Client: The target is a Fido domain-containing protein.

Target sequence: MSRPVEYLDLDDVLSLARSLLGDPPPIRDVGLLGSAVARPQTSVFGEDAYPDVHSKAAALLQSIVNNHPLVDGNKRLGWLATAVFLELNGVRASSATNDEVFDFVIWVTSSNPELDAIVHRLRLIVGSEVES

Starting minibinder: MEEDFEELFELFEKGDAEGAEKKMDEIEEKIKEDGKPSKLARRLLDPFKPVFNIIKKRGNPRVYLKSLEKIFENLMEIWKKDNDDDDDDFDFDD

Folding the sequences together gives this model.
Amino acid sequence: MSRPVEYLDLDDVLSLARSLLGDPPPIRDVGLLGSAVARPQTSVFGEDAYPDVHSKAAALLQSIVNNHPLVDGNKRLGWLATAVFLELNGVRASSATNDEVFDFVIWVTSSNPELDAIVHRLRLIVGSEVES
Amino acid sequence: MEEDFEELFELFEKGDAEGAEKKMDEIEEKIKEDGKPSKLARRLLDPFKPVFNIIKKRGNPRVYLKSLEKIFENLMEIWKKDNDDDDDDFDFDD
Repeated sequence: MSRPVEYLDLDDVLSLARSLLGDPPPIRDVGLLGSAVARPQTSVFGEDAYPDVHSKAAALLQSIVNNHPLVDGNKRLGWLATAVFLELNGVRASSATNDEVFDFVIWVTSSNPELDAIVHRLRLIVGSEVES
Repeated sequence: MEEDFEELFELFEKGDAEGAEKKMDEIEEKIKEDGKPSKLARRLLDPFKPVFNIIKKRGNPRVYLKSLEKIFENLMEIWKKDNDDDDDDFDFDD
């Protein structure tokens, strides 16, 4: 049974940034942060640009870590927001090991892979929502 | 302090959102009052409150509370090993 996707909004992500990185958070460009937060909901000709939870999560992560909306802490915020998004939507982000998460986030930022590759690797490290 | 986090995680598992909020506030006050809490203990607690609030806004926090500890462990690993941004590590004031 599918249910509506639960999205983070800008206020959610700002709250995470303040707690993680300080108040005021080290925002370089709030517009880029807003765009990153909105990206998972992107629709093209009335169709979902990112049709599943993993592709939406990958888009969120990619936008935060690669577009650098913050002066500092983009990797940490990017993973935290992505993990919360996944958990809200039935994917156990907590099943990934610490090393898998670190290597994954580093790879996304250093290699700038295509979104499909990010989605594929994300599925490998967080798994599916079938077994709790 | 270790016992306090164990109690917090029990409240998460029970789905006792109100108790969990009170416990998080209690831990925060101990950190302020003791004058000796490690910088790590503050950084462990800080992300839990906004994550908890985000989950609570969207429905049944009990379903997700068990995962919060592991999500935070992932975050702490990124923090400790982060060599690819200009951010400082958390031992700055130790």

Consultant: Every structure and outcome here is a computed prediction, not a measurement.

Client: Round one makes V51F and K57R in binder helix 3. What happens?

Consultant: It scores level with the start, which remains the current lead. Phenylalanine touches the same target L16, L80 and V84 as valine. Arginine keeps the salt bridge to target D12 and adds D9, but the pose shifts and binder N74 loses its hydrogen bonds to target N98.

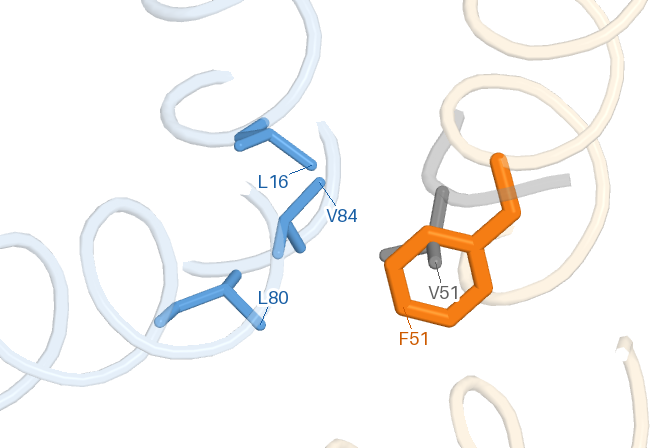
V51F, with the old side chain gray, the new orange, and target L16, L80 and V84 blue. Each close-up shows one of several predicted models, with close polar atoms joined by dashes; the text goes by what most predictions agree on, which may be fewer bonds.

Client: What about D46Q and R58Q, in the same helix?

Consultant: That scores below the lead. Binder D46 rests on target S19, while R58 touches target E6 and L88, bonds to Y7's backbone and pairs with D12. Losing that charge pair may hurt, but the variant cannot be placed reliably.

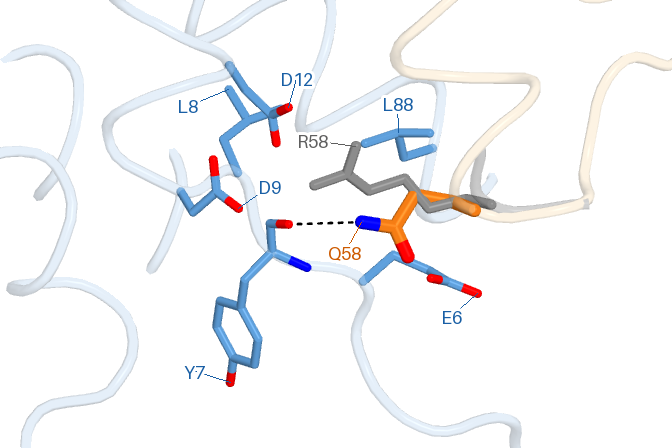
R58Q with target E6, Y7, D12 and L88.

Client: And R58F with W79D, in helix 4?

Consultant: They score about the same, so the lead stays. Phenylalanine loses the polar links but still touches target E6 and L88. Binder D79 keeps tryptophan's contact with target R76 and adds a salt bridge, possibly compensating.

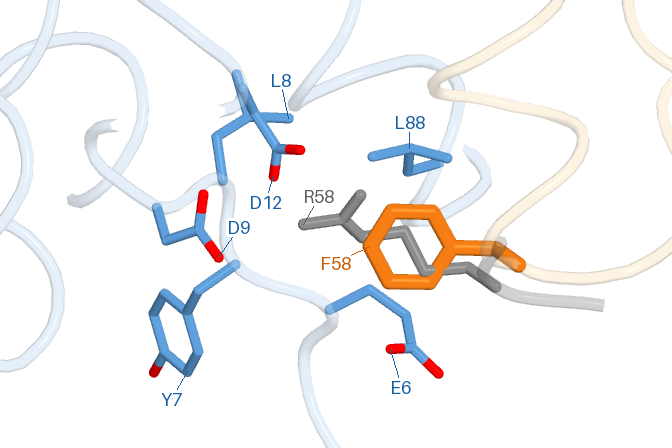
R58F with target E6, Y7, D12 and L88.

Client: V51A and R58S?

Consultant: A weaker binder is expected, with no dependable placement. Both side chains shrink, plausibly uncovering the target's hydrophobic L16, L80, V84 and L88.

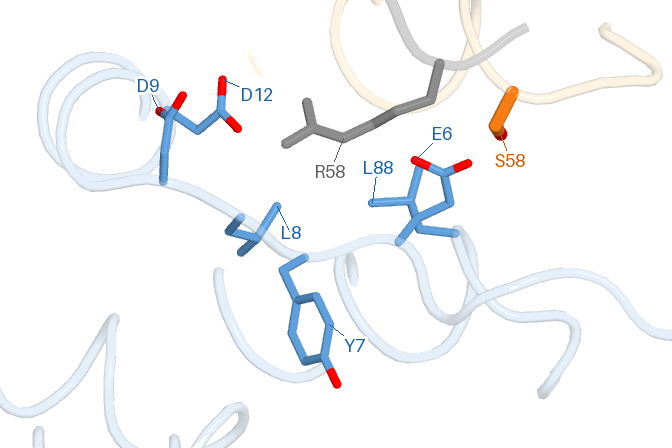
R58S with target E6, Y7, D12 and L88.

Client: P50E in helix 3 and K81R in helix 4?

Consultant: This pair scores above the start and becomes the current lead. The contacts hardly explain why: glutamate still lies against target S15, L16 and S19, and arginine still pairs with target D99 and touches F102. Replacing proline may steady the helix.

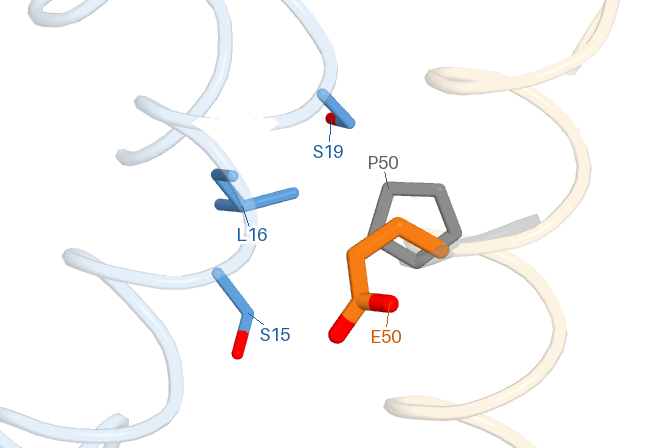
P50E with target S15, L16 and S19.

Client: P47V in helix 3, plus W79H?

Consultant: The result is expected to be a stronger binder, and both substitutions carry forward. Valine keeps proline's contacts with target S19 and L20 and reaches L80, a good match for a nonpolar side chain. Histidine touches target R76 as tryptophan does. Either could be responsible.

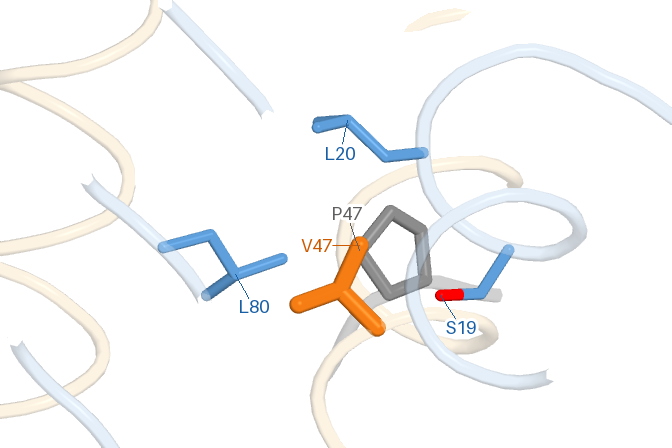
P47V with target S19, L20 and L80.

Client: How do K70L and N74W fare in helix 4?

Consultant: They score below the current lead. Leucine adds target A93 to lysine's contact with S94. Tryptophan reaches target R76 and L80 but gives up asparagine's hydrogen bonds to target W79 and N98. The pose shifts and binder L75 loses target R76 and L80, suggesting crowding.

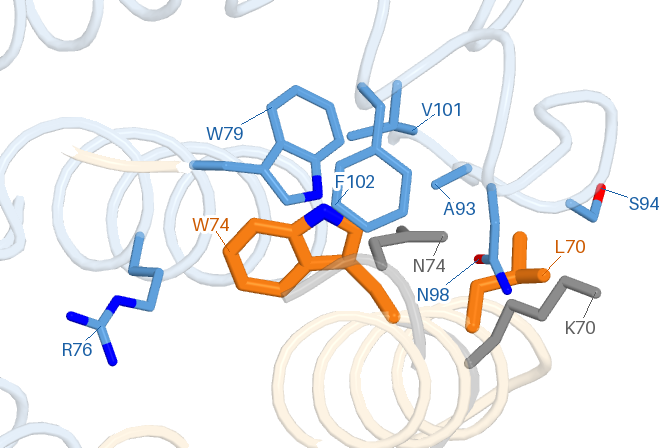
N74W and K70L with target R76, W79, A93, S94 and N98.

Client: S67T and I78V, also in helix 4?

Consultant: This variant is expected to bind more weakly. Threonine keeps serine's hydrogen bond to target S94 but loses the one to E87. Valine retains target F102 but trades R76 and W79 for K75, perhaps being too short to cover the tryptophan ring.

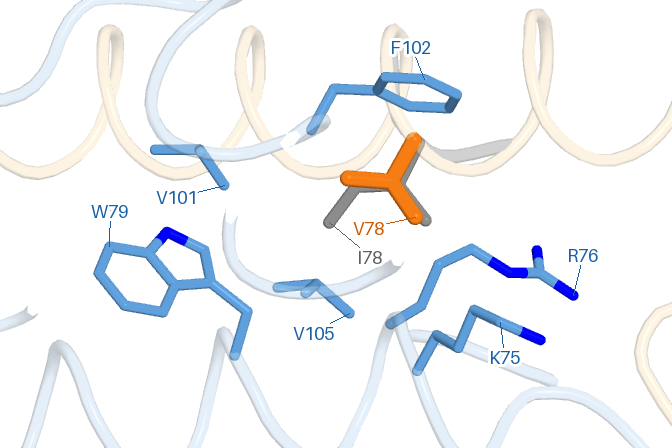
I78V with target K75, R76, W79 and F102.

Client: K70L, E73D and E77Q, along that helix?

Consultant: The score is essentially unchanged, and none is kept. Position 70 still touches target S94, and 73 still only grazes target N98. Glutamine stays on N98 and removes a repulsion with target D99, without evident benefit. K70L's tolerance here points toward N74W as the earlier problem.

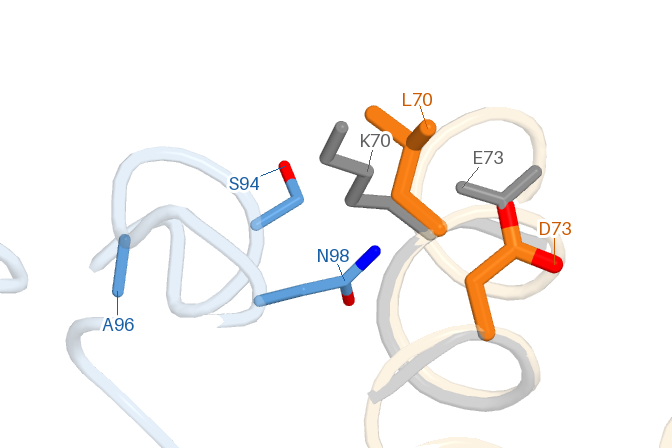
K70L and E73D with target S94, A96 and N98.

Client: Y64K and I78S in helix 4, with F90M in the tail loop?

Consultant: Together they score below the lead. Tyrosine only brushes target E87, whereas lysine sits against the like-charged target R92. Serine loses isoleucine's contacts with target R76 and W79, and methionine loses phenylalanine's with target L20 and R76. The pose also shifts, so blame is hard to assign.

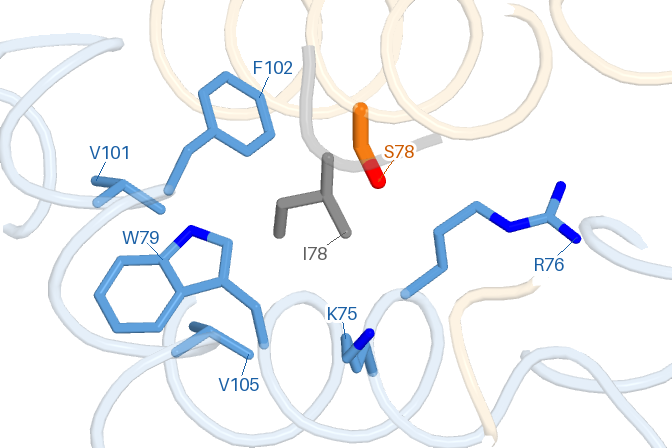
I78S with target R76, W79 and F102.

Client: R43A in helix 3 and L75W in helix 4?

Consultant: A much weaker binder is predicted. Alanine drops arginine's contact with target L21. Leucine nestles against target R76, W79 and L80, whereas tryptophan meets only L20, suggesting the large ring does not fit there.

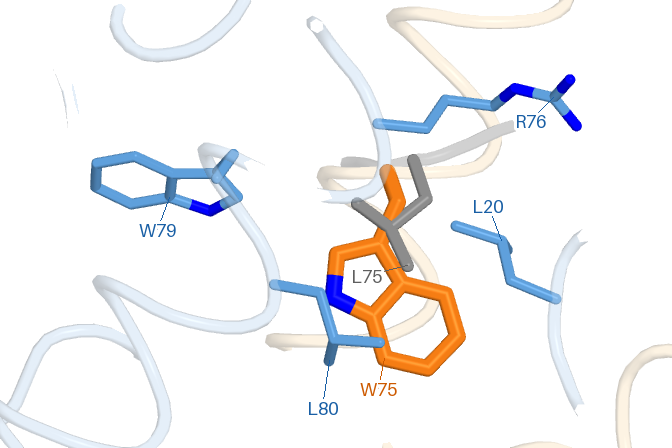
L75W with target L20, R76, W79 and L80.

Client: What if L75W comes with N74H instead?

Consultant: It scores below the lead, though less severely. Histidine preserves the hydrogen bond to target W79 and adds one to A96's backbone, but the new tryptophan again misses target W79 and L80. L75W is the common suspect, although never tested alone.

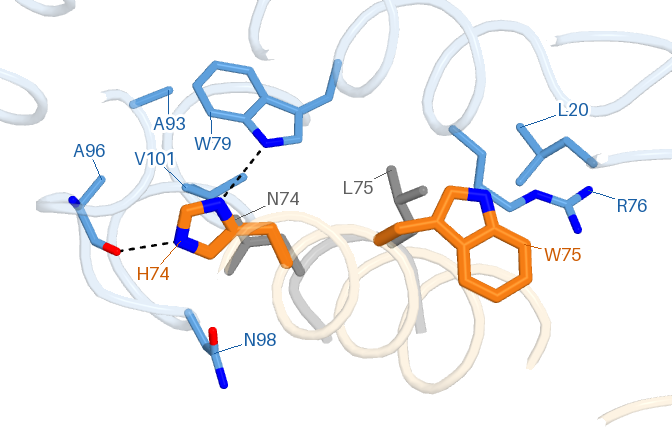
N74H and L75W with target L20, R76, W79 and A96.

Client: I55F and R58K in helix 3, with E73M?

Consultant: These score above the current lead and replace it. Where isoleucine only skims target L88, phenylalanine covers V84, E87 and L88. Lysine preserves arginine's contacts, including salt bridges to target E6 and D12, and methionine hardly meets target N98. The added aromatic packing is the likeliest contributor.

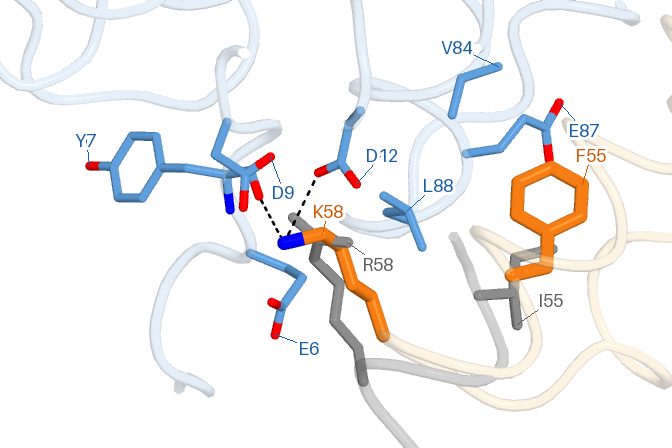
R58K and I55F with target E6, D12, V84, E87 and L88.

Client: K57L and L75K?

Consultant: That round scores far below the lead and yields no trustworthy pose. Binder K57's salt bridge to target D12 becomes impossible, and a positive charge replaces the leucine beside target R76 and L80. Repulsion and charge burial are plausible costs.

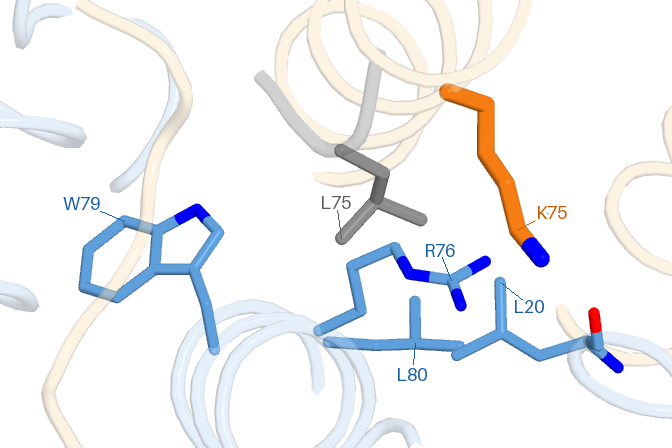
L75K laid onto the earlier design's pose, with target L20, R76, W79 and L80.

Client: Y64T, with D85R in the tail?

Consultant: Expect a far weaker binder. In the current lead, tyrosine lies on target E87 and L88, and aspartate pairs with target R76 despite nearby D72. Neither replacement holds a steady contact, so lost packing and lost charge pairing may both matter.

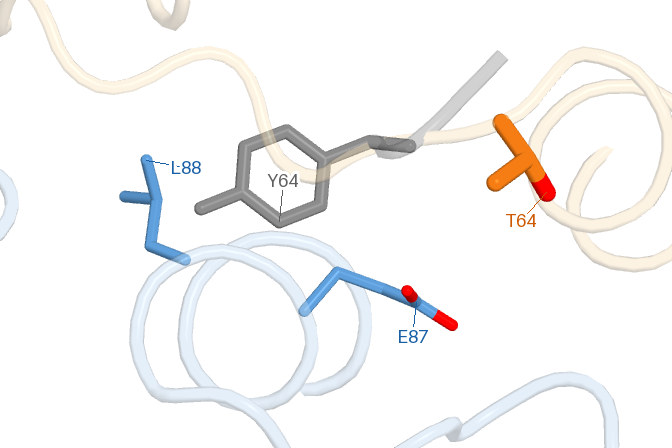
Y64T with target E87 and L88.

Client: V51M and N74Q?

Consultant: The pair scores above the lead and is kept. Valine here touches only target V84, while flexible methionine also reaches L80. Glutamine keeps the hydrogen bond to target W79 and trades asparagine's side-chain bond to N98 for bonds to the target backbone at A93 and A96. Extra reach may help at both sites.

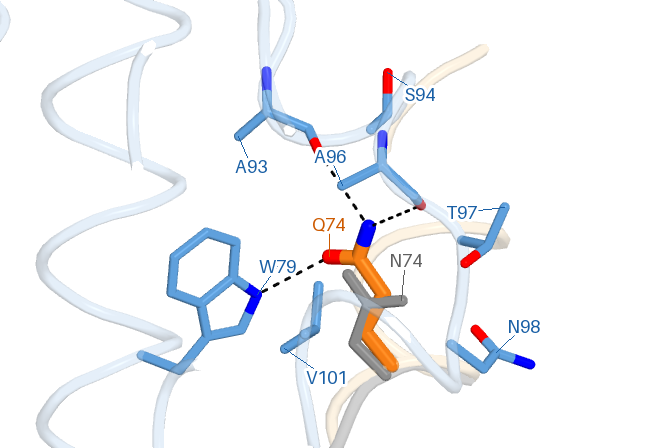
N74Q with target W79, A93, A96 and N98.

Client: Which design is best overall?

Consultant: That one, which scores far above the start and has a confidently predicted interface. It carries P47V, P50E, V51M, I55F, R58K, E73M, N74Q, W79H and K81R.

Its sequence: MEEDFEELFELFEKGDAEGAEKKMDEIEEKIKEDGKPSKLARRLLDVFKEMFNIFKKKGNPRVYLKSLEKIFMQLMEIHKRDNDDDDDDFDFDD

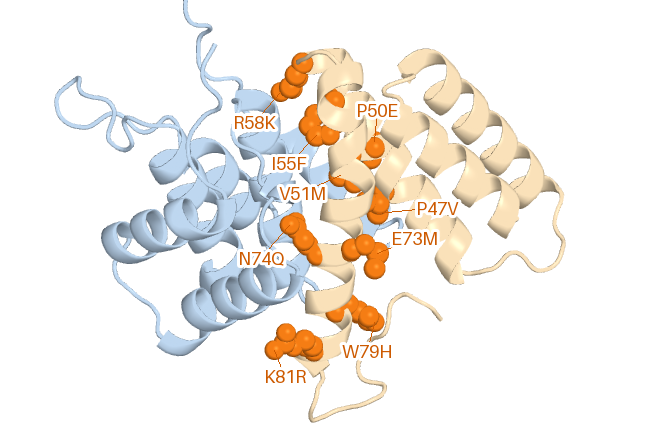
The final complex, target pale blue and binder pale orange, with side chains changed from the start as orange spheres.

Client: What does this target want from a binder?

Consultant: The predictions favor two helices with a hydrophobic center and polar edges, though substitutions always come in groups, so individual roles are inferred. In helix 3, nonpolar V47, M51, I54 and F55 cover the target's L16, L20, L80, V84 and L88, while positive residues at binder 57 and 58 meet target D12.

In helix 4, they favor tyrosine at 64 against target L88, serine at 67 bonding to target E87 and S94, and an amide at 74 bonding to target W79. Binder L75 and I78 supply medium-sized aliphatic packing around that tryptophan, and a positive residue at 81 meets target D99.

They disfavor tryptophan at binder 74, bulk or charge at 75, smaller side chains at 64 and 78, shrinking 51 and 58 together, and possibly reversing the tail's negative charge near target R76.